# A nanobody against a Paracoccus general stress protein

The site on this general stress protein from Paracoccus posed a problem of mixed chemistry. Nonpolar side chains, exposed backbone groups and a cluster of carboxylates lay close together, and one nanobody had to accommodate them all.

Target sequence: MAEKRDNEDRQELPPAEQRAQFWKRLEGINAGMLGATSDLKLVPMSHTADPDQHALWFITAAGTHLVEQTEGGAQDALYVVAEGSGKLYARIEGKLERSGDQAKLDEIWNTVAASWFEDGKQDPDVRLLKLAISRAEVWTTTGGLGFLYELAKNKLTGAEPDMGEHFFVE

Starting nanobody: QVQLVESGGGLVQPRGSLRLSCAASGFVDDIFFISWYRQAPGKEREMVSTIFLARGRTNYSDSVKGRFTISRDNAKNTVYLHMNSLKPEDTAVYYCNARLNALNPWGQGTQVTVSS

Here is the predicted structure of the unmutated complex.
Amino acid sequence: MAEKRDNEDRQELPPAEQRAQFWKRLEGINAGMLGATSDLKLVPMSHTADPDQHALWFITAAGTHLVEQTEGGAQDALYVVAEGSGKLYARIEGKLERSGDQAKLDEIWNTVAASWFEDGKQDPDVRLLKLAISRAEVWTTTGGLGFLYELAKNKLTGAEPDMGEHFFVE
Amino acid sequence: QVQLVESGGGLVQPRGSLRLSCAASGFVDDIFFISWYRQAPGKEREMVSTIFLARGRTNYSDSVKGRFTISRDNAKNTVYLHMNSLKPEDTAVYYCNARLNALNPWGQGTQVTVSS
Repeated sequence: MAEKRDNEDRQELPPAEQRAQFWKRLEGINAGMLGATSDLKLVPMSHTADPDQHALWFITAAGTHLVEQTEGGAQDALYVVAEGSGKLYARIEGKLERSGDQAKLDEIWNTVAASWFEDGKQDPDVRLLKLAISRAEVWTTTGGLGFLYELAKNKLTGAEPDMGEHFFVE
Repeated sequence: QVQLVESGGGLVQPRGSLRLSCAASGFVDDIFFISWYRQAPGKEREMVSTIFLARGRTNYSDSVKGRFTISRDNAKNTVYLHMNSLKPEDTAVYYCNARLNALNPWGQGTQVTVSS
């Protein structure tokens, strides 16, 4: 967990803990809106998080817009997550490119992706995109029972509610 | 967003033929594949046929293989299910479904009834 403030007077989490929180929340989210910054045609895409490579991976299909755009090389891209139940809002910037990394595809391949392709991961229509993150602006929020707990603490003690954080991951 | 509208259902005699249409609108350039499913009363929905849009590859369930053909007209953003040699057990509501990366929208369905 993040370093805590003394006596409820909380400061920003240390950068390492901010990065950990970002990745943890992002792993709990199904999808976001991905597009190249050249046309900002953001489309719903399911990601797989890769903190070790500071990247997101997208299993997708030949003939789709982003796949065709990346055939000419890496694209400046934006991935937007706005998921209240996952307690994360993020604007993620980076370079999007087609990847031939078979080992990564093997690692992240799953039964949902398998249902998309008749021949499984050997299907000639399978495409893998990598978003190498250069910067993410992140907002985390408190919700559900955590929200109620913070309101109760505020009412009983006068301490300011801990409603979430705003930080950058680079 | 993708919207799917089925049409072409109806009443047909055994060994007859029927063509269903699935018209797609919205983010059609991001669809991986379009499938037909069917659901008979009291039964689970089952896959009938799929067309993968990148190269036009097709897949069929064993129960319809050789009798049904799935095809597309990219100019009209429409996928067809050509049903031949129809049997009473083909009676069902037929649904069109699209797969995008993060979305899996369904159409409203069209009734096919095969009876003498």

Residues are numbered sequentially along each chain, without an antibody numbering scheme. All structures were computed, and every effect on binding was a judgement of a modelled interface, never a measurement.

At the start, the binder's CDR1 lay against target Val43, Thr60, Ala61, Thr64 and Trp116. CDR2 faced the acidic stretch from Glu118 to Asp125, while CDR3 covered Pro44 and Met45 and also reached Trp116. Each trial edited the best binder so far, called the reference, and was compared with it.

## CDR1 and CDR3 on the target's strands

The predicted outcome of F32I, in CDR1, was a wash, and the edit was not kept. Binder Phe32 had packed against target Thr60, Ala61, Thr64 and Trp116, whereas isoleucine retained only Ala61 and Trp116. Binder Phe52 gained contact with Trp116, and Arg57 lost its salt bridge to target Glu118. A smaller hydrophobic group apparently sufficed here.

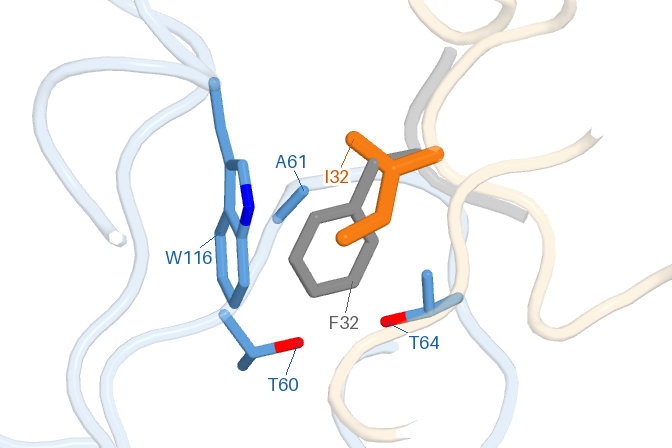
F32I beside Thr60, Ala61, Thr64 and Trp116, with the old side chain gray, the new one orange and target residues blue. These views use one predicted model apiece and draw its polar contacts as dashes; the text follows the consensus of the predictions, so the two can differ.

For L103K, in CDR3, the computed binding verdict was much worsened. Leucine had rested on target Pro44, and with lysine no reliable pose emerged. A charged amine was probably a poor partner for the nonpolar proline ring.

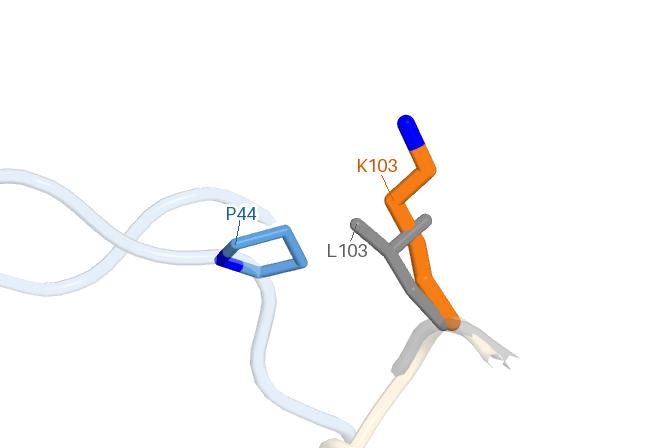
L103K beside target Pro44.

All told, the D30E variant was predicted to bind more strongly, and it became the reference. Like aspartate, this CDR1 glutamate packed on target Val43, but it also hydrogen-bonded to the backbone of helical His65 and Leu66. The extra methylene seemingly brought the carboxylate within reach. Elsewhere, binder Phe27 met target Pro44 and Arg57 paired with Asp125, while Asn101 left Trp116.

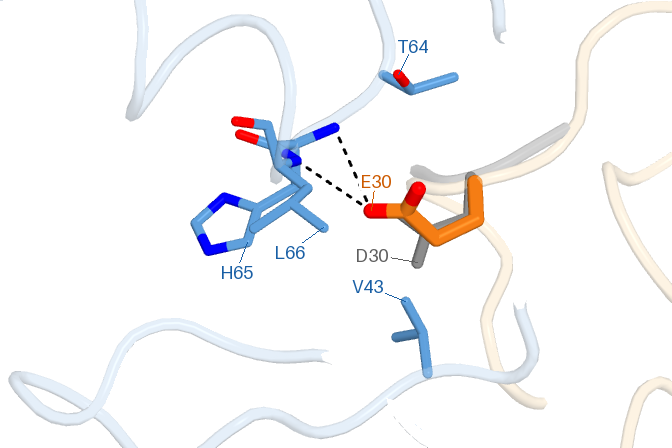
D30E with target Val43, Thr64, His65 and Leu66.

## The acidic loop and the exposed backbone

Set against the reference, the R55K variant was inferior in predicted binding. In CDR2, Arg55 had formed salt bridges with target Asp123 and Asp125 and packed on Pro124. Lysine only grazed Asp125, and binder Phe52 lost contact with target Glu118. Charge alone seemed insufficient without the reach and breadth of the guanidinium group.

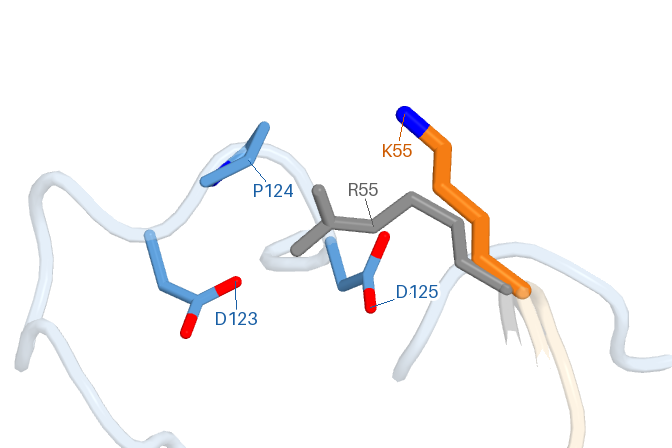
R55K at target Asp123, Pro124 and Asp125.

With E30W in place, the modelled target was engaged far worse than by the reference, and the complex could not be placed with confidence. The bulky indole presumably could not reproduce glutamate's hydrogen bonds to the target backbone at His65 and Leu66.

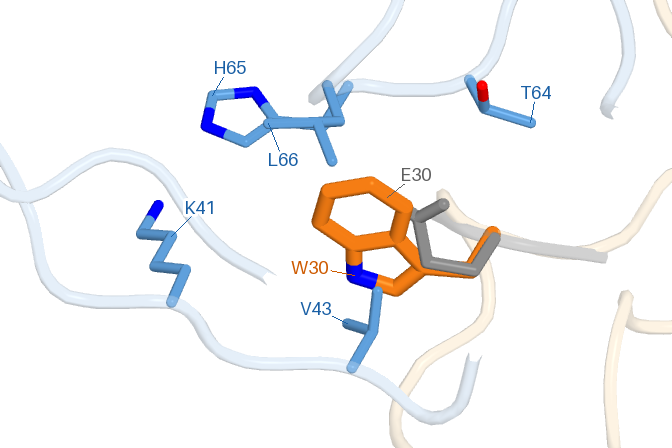
E30W near target Val43, His65 and Leu66.

Carrying N101D, the computed complex appeared less stable than the reference. In CDR3, Asn101 had packed on target Met45 and hydrogen-bonded to the backbone of Ser46 and Ile59. Aspartate added contacts with Ser46 and Trp116 but lost the Ile59 bond, plausibly because a carboxylate cannot donate a hydrogen bond as an amide can. Bonds from binder Glu30 to target Leu66 and from Asn59 to Glu118 also disappeared.

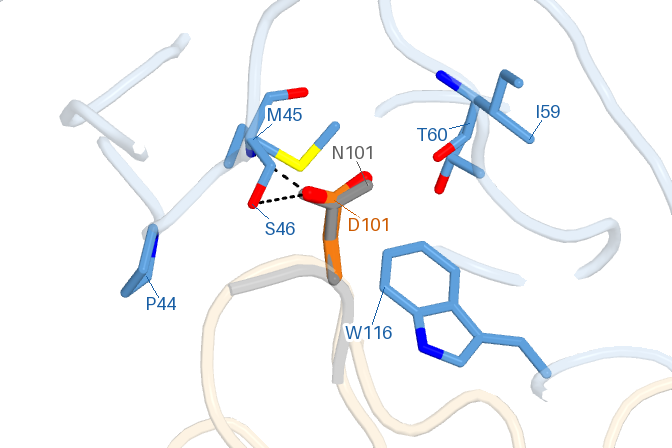
N101D among target Met45, Ser46, Ile59 and Trp116.

## CDR2 around target Glu118

The predicted outcome of R57H was a gain, and this variant became the reference. Arginine's salt bridges to target Glu118, Asp123 and Asp125 gave way to a histidine hydrogen bond with Glu118, and binder Arg55 stopped packing on Pro124. The contacts did not explain the improvement, although a compact ring may have been easier to order than a flexible arginine.

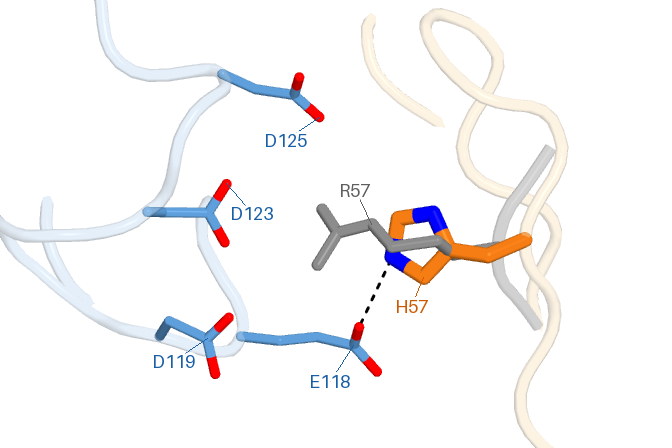
R57H with target Glu118, Asp119, Asp123 and Asp125.

For F52Y, the computed binding verdict was steady, so phenylalanine stayed. Both rings packed on target Glu118, and the added hydroxyl found no evident partner.

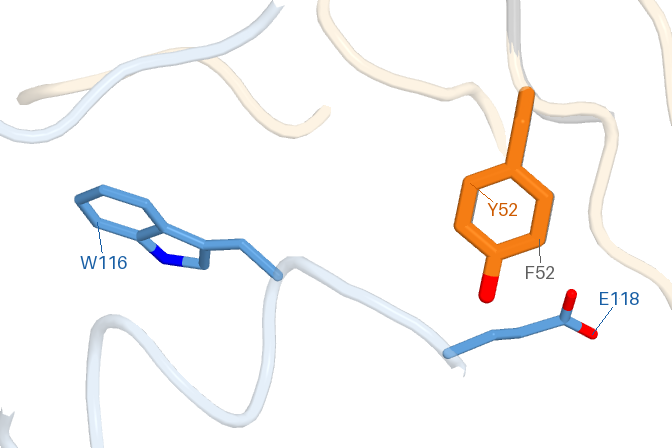
F52Y beside target Trp116 and Glu118.

The N59G variant was predicted to bind much more weakly and gave no trustworthy pose. Binder Asn59 had hydrogen-bonded to target Glu118. Glycine removed that amide and would also loosen the backbone, and either change could have been responsible.

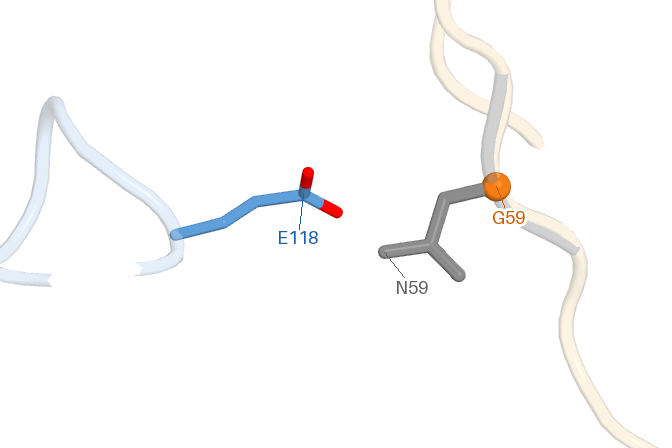
N59G near target Glu118, with the variant laid onto the earlier design's pose.

## Rings and charges in CDR1 and CDR2

Beside the reference, the F33L variant was far inferior in predicted binding. This CDR1 phenylalanine had packed on target Trp116, and leucine left the binding arrangement uncertain. An aliphatic group apparently could not replace a flat ring against the indole.

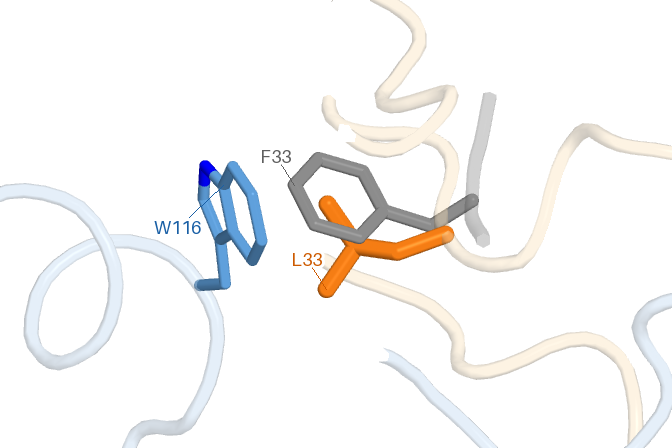
F33L next to target Trp116.

With F52A in place, the modelled target was engaged far worse. The ring's packing on target Glu118 vanished, leaving alanine in marginal contact with Asp125. Binder Phe32 picked up target Phe117, while Glu30 lost its bond to Leu66. Since tyrosine had been tolerated, the ring's bulk probably helped seat the binder.

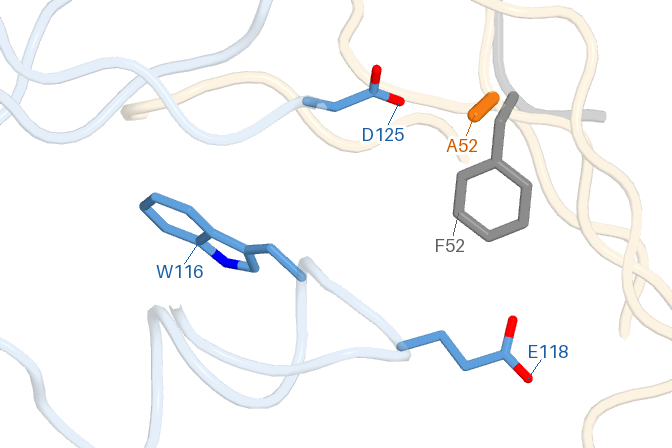
F52A with target Trp116, Glu118 and Asp125.

Carrying the reversion E30D, the computed complex appeared much less stable. Aspartate still packed on target Val43 but lost the bonds to His65 and Leu66. Neighbouring binder Asp29 also lost its backbone-to-backbone hydrogen bond with His65, although Arg55 regained target Pro124. The charge was unchanged, which again pointed to side-chain length.

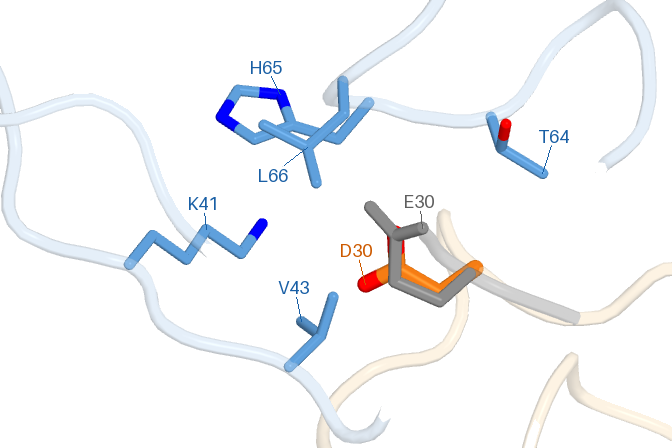
E30D by target Val43, His65 and Leu66.

The predicted outcome of R55Q was a large loss. Glutamine packed on and hydrogen-bonded to target Asp125, but the salt bridges to Asp123 and Asp125 were gone. Binder Phe27 also left target Pro44, and Ala54 left Ala62. Together with the lysine result, this suggested that both the charge and the shape of arginine mattered.

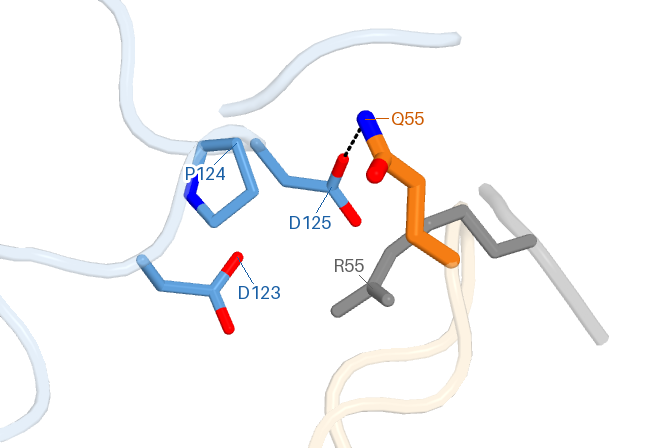
R55Q facing target Asp123, Pro124 and Asp125.

For F33A, the computed binding verdict was worsened. Alanine lost target Trp116 and made no persistent contact. Binder Thr50 reached target Glu118, Phe32 traded Thr60 for Phe117, and the bonds from Asp29 to His65 and Glu30 to Leu66 broke. This rearrangement may have partly compensated for the missing ring, but why alanine cost less than leucine remained unclear.

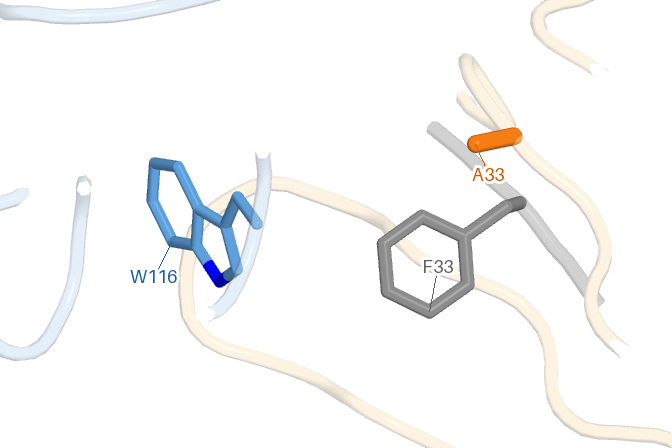
F33A next to target Trp116.

The F32P variant was predicted to bind far more weakly, with no dependable pose to replace the ring's packing on target Thr60, Ala61, Thr64 and Trp116. Because isoleucine had been accepted, proline's constrained backbone and missing amide hydrogen were likelier causes than the loss of aromaticity.

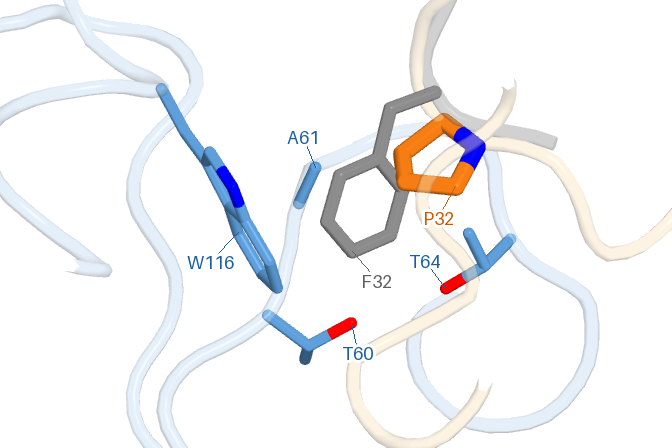
F32P beside target Thr60, Ala61, Thr64 and Trp116.

## The target backbone at Ser46, Ile59 and His65

Set against the reference, the N101Q variant was superior in predicted binding and replaced it. Glutamine preserved asparagine's hydrogen bonds to the target backbone at Ser46 and Ile59, along with its packing on Met45 and, in this reference, Trp116. It added packing on Ser46 and Thr60. The longer amide seemed to fill the space better while keeping the donor that aspartate had lacked.

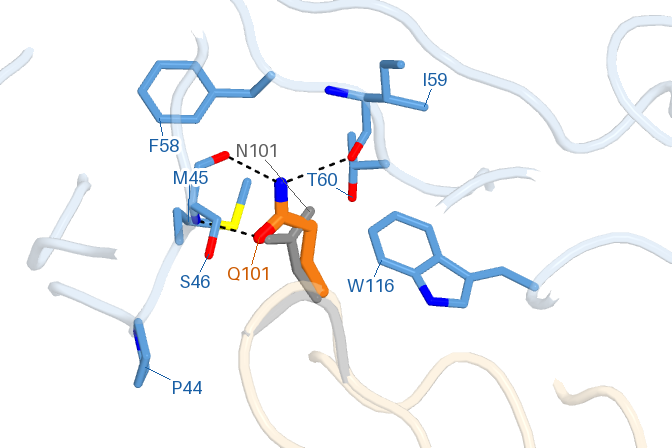
N101Q among target Met45, Ser46, Ile59, Thr60 and Trp116.

With D29E in place, the modelled target was engaged about as well as by the reference, and the edit was not kept. This CDR1 residue retained its backbone bond to target His65, and added packing there and a salt bridge to Lys41. Competition from water may have left the ion pair worth little.

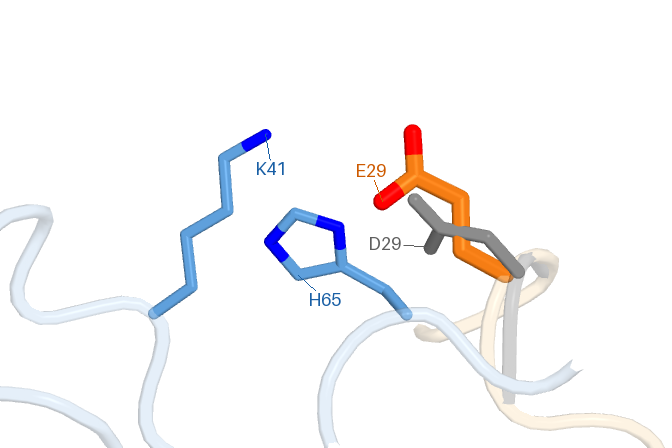
D29E with target Lys41 and His65.

Carrying Q101Y, the computed complex appeared far less stable, and no convincing pose was found. Tyrosine was probably too large and rigid for the space by target Met45, Thr60 and Trp116, and it lacked the amide that had bonded to Ser46 and Ile59.

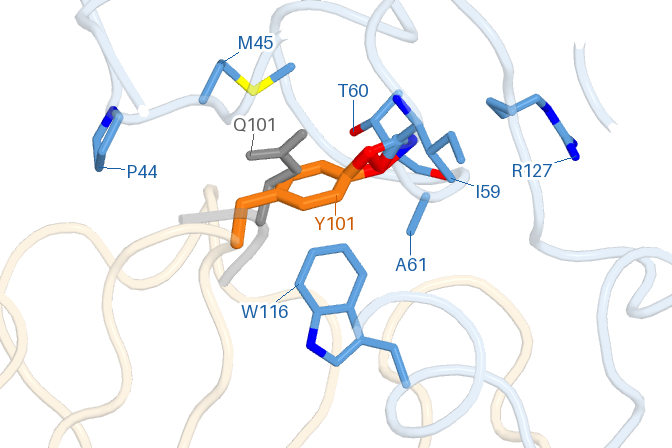
Q101Y near target Met45, Ile59, Thr60 and Trp116.

## The interface as a whole

The best design carried D30E+R57H+N101Q. It had a confidently modelled interface and was predicted to bind far better than the starting nanobody.

Final nanobody: QVQLVESGGGLVQPRGSLRLSCAASGFVDEIFFISWYRQAPGKEREMVSTIFLARGHTNYSDSVKGRFTISRDNAKNTVYLHMNSLKPEDTAVYYCNARLQALNPWGQGTQVTVSS

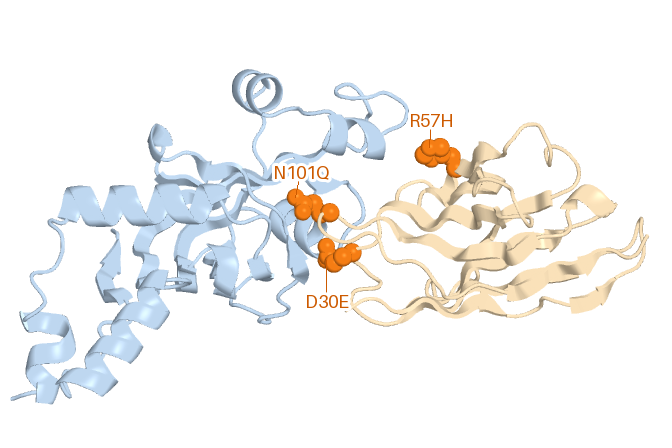
The final complex, with the target pale blue, the binder pale orange and side chains that differ from the start as orange spheres.

The predictions favored polar side chains long enough to fit the target's backbone. These were glutamate at binder position 30, for His65 and Leu66, and glutamine at 101, for Ser46 and Ile59. Aspartate and large aromatics fared poorly at both positions.

For packing, they favored phenylalanine at binder position 33 against target Trp116, phenylalanine or tyrosine at 52 against Glu118, and leucine over lysine at 103 against Pro44. Position 32 accepted phenylalanine or isoleucine, but not proline.

Along the target's acidic stretch, they favored arginine at binder position 55 for Asp123 and Asp125, with histidine at 57 and asparagine at 59 donating hydrogen bonds to Glu118. They argued against replacing Arg55, removing the side chain at 59 or shrinking the rings at 33 and 52. They also gave no reason to accumulate salt bridges, since those at positions 29 and 57 brought no predicted advantage.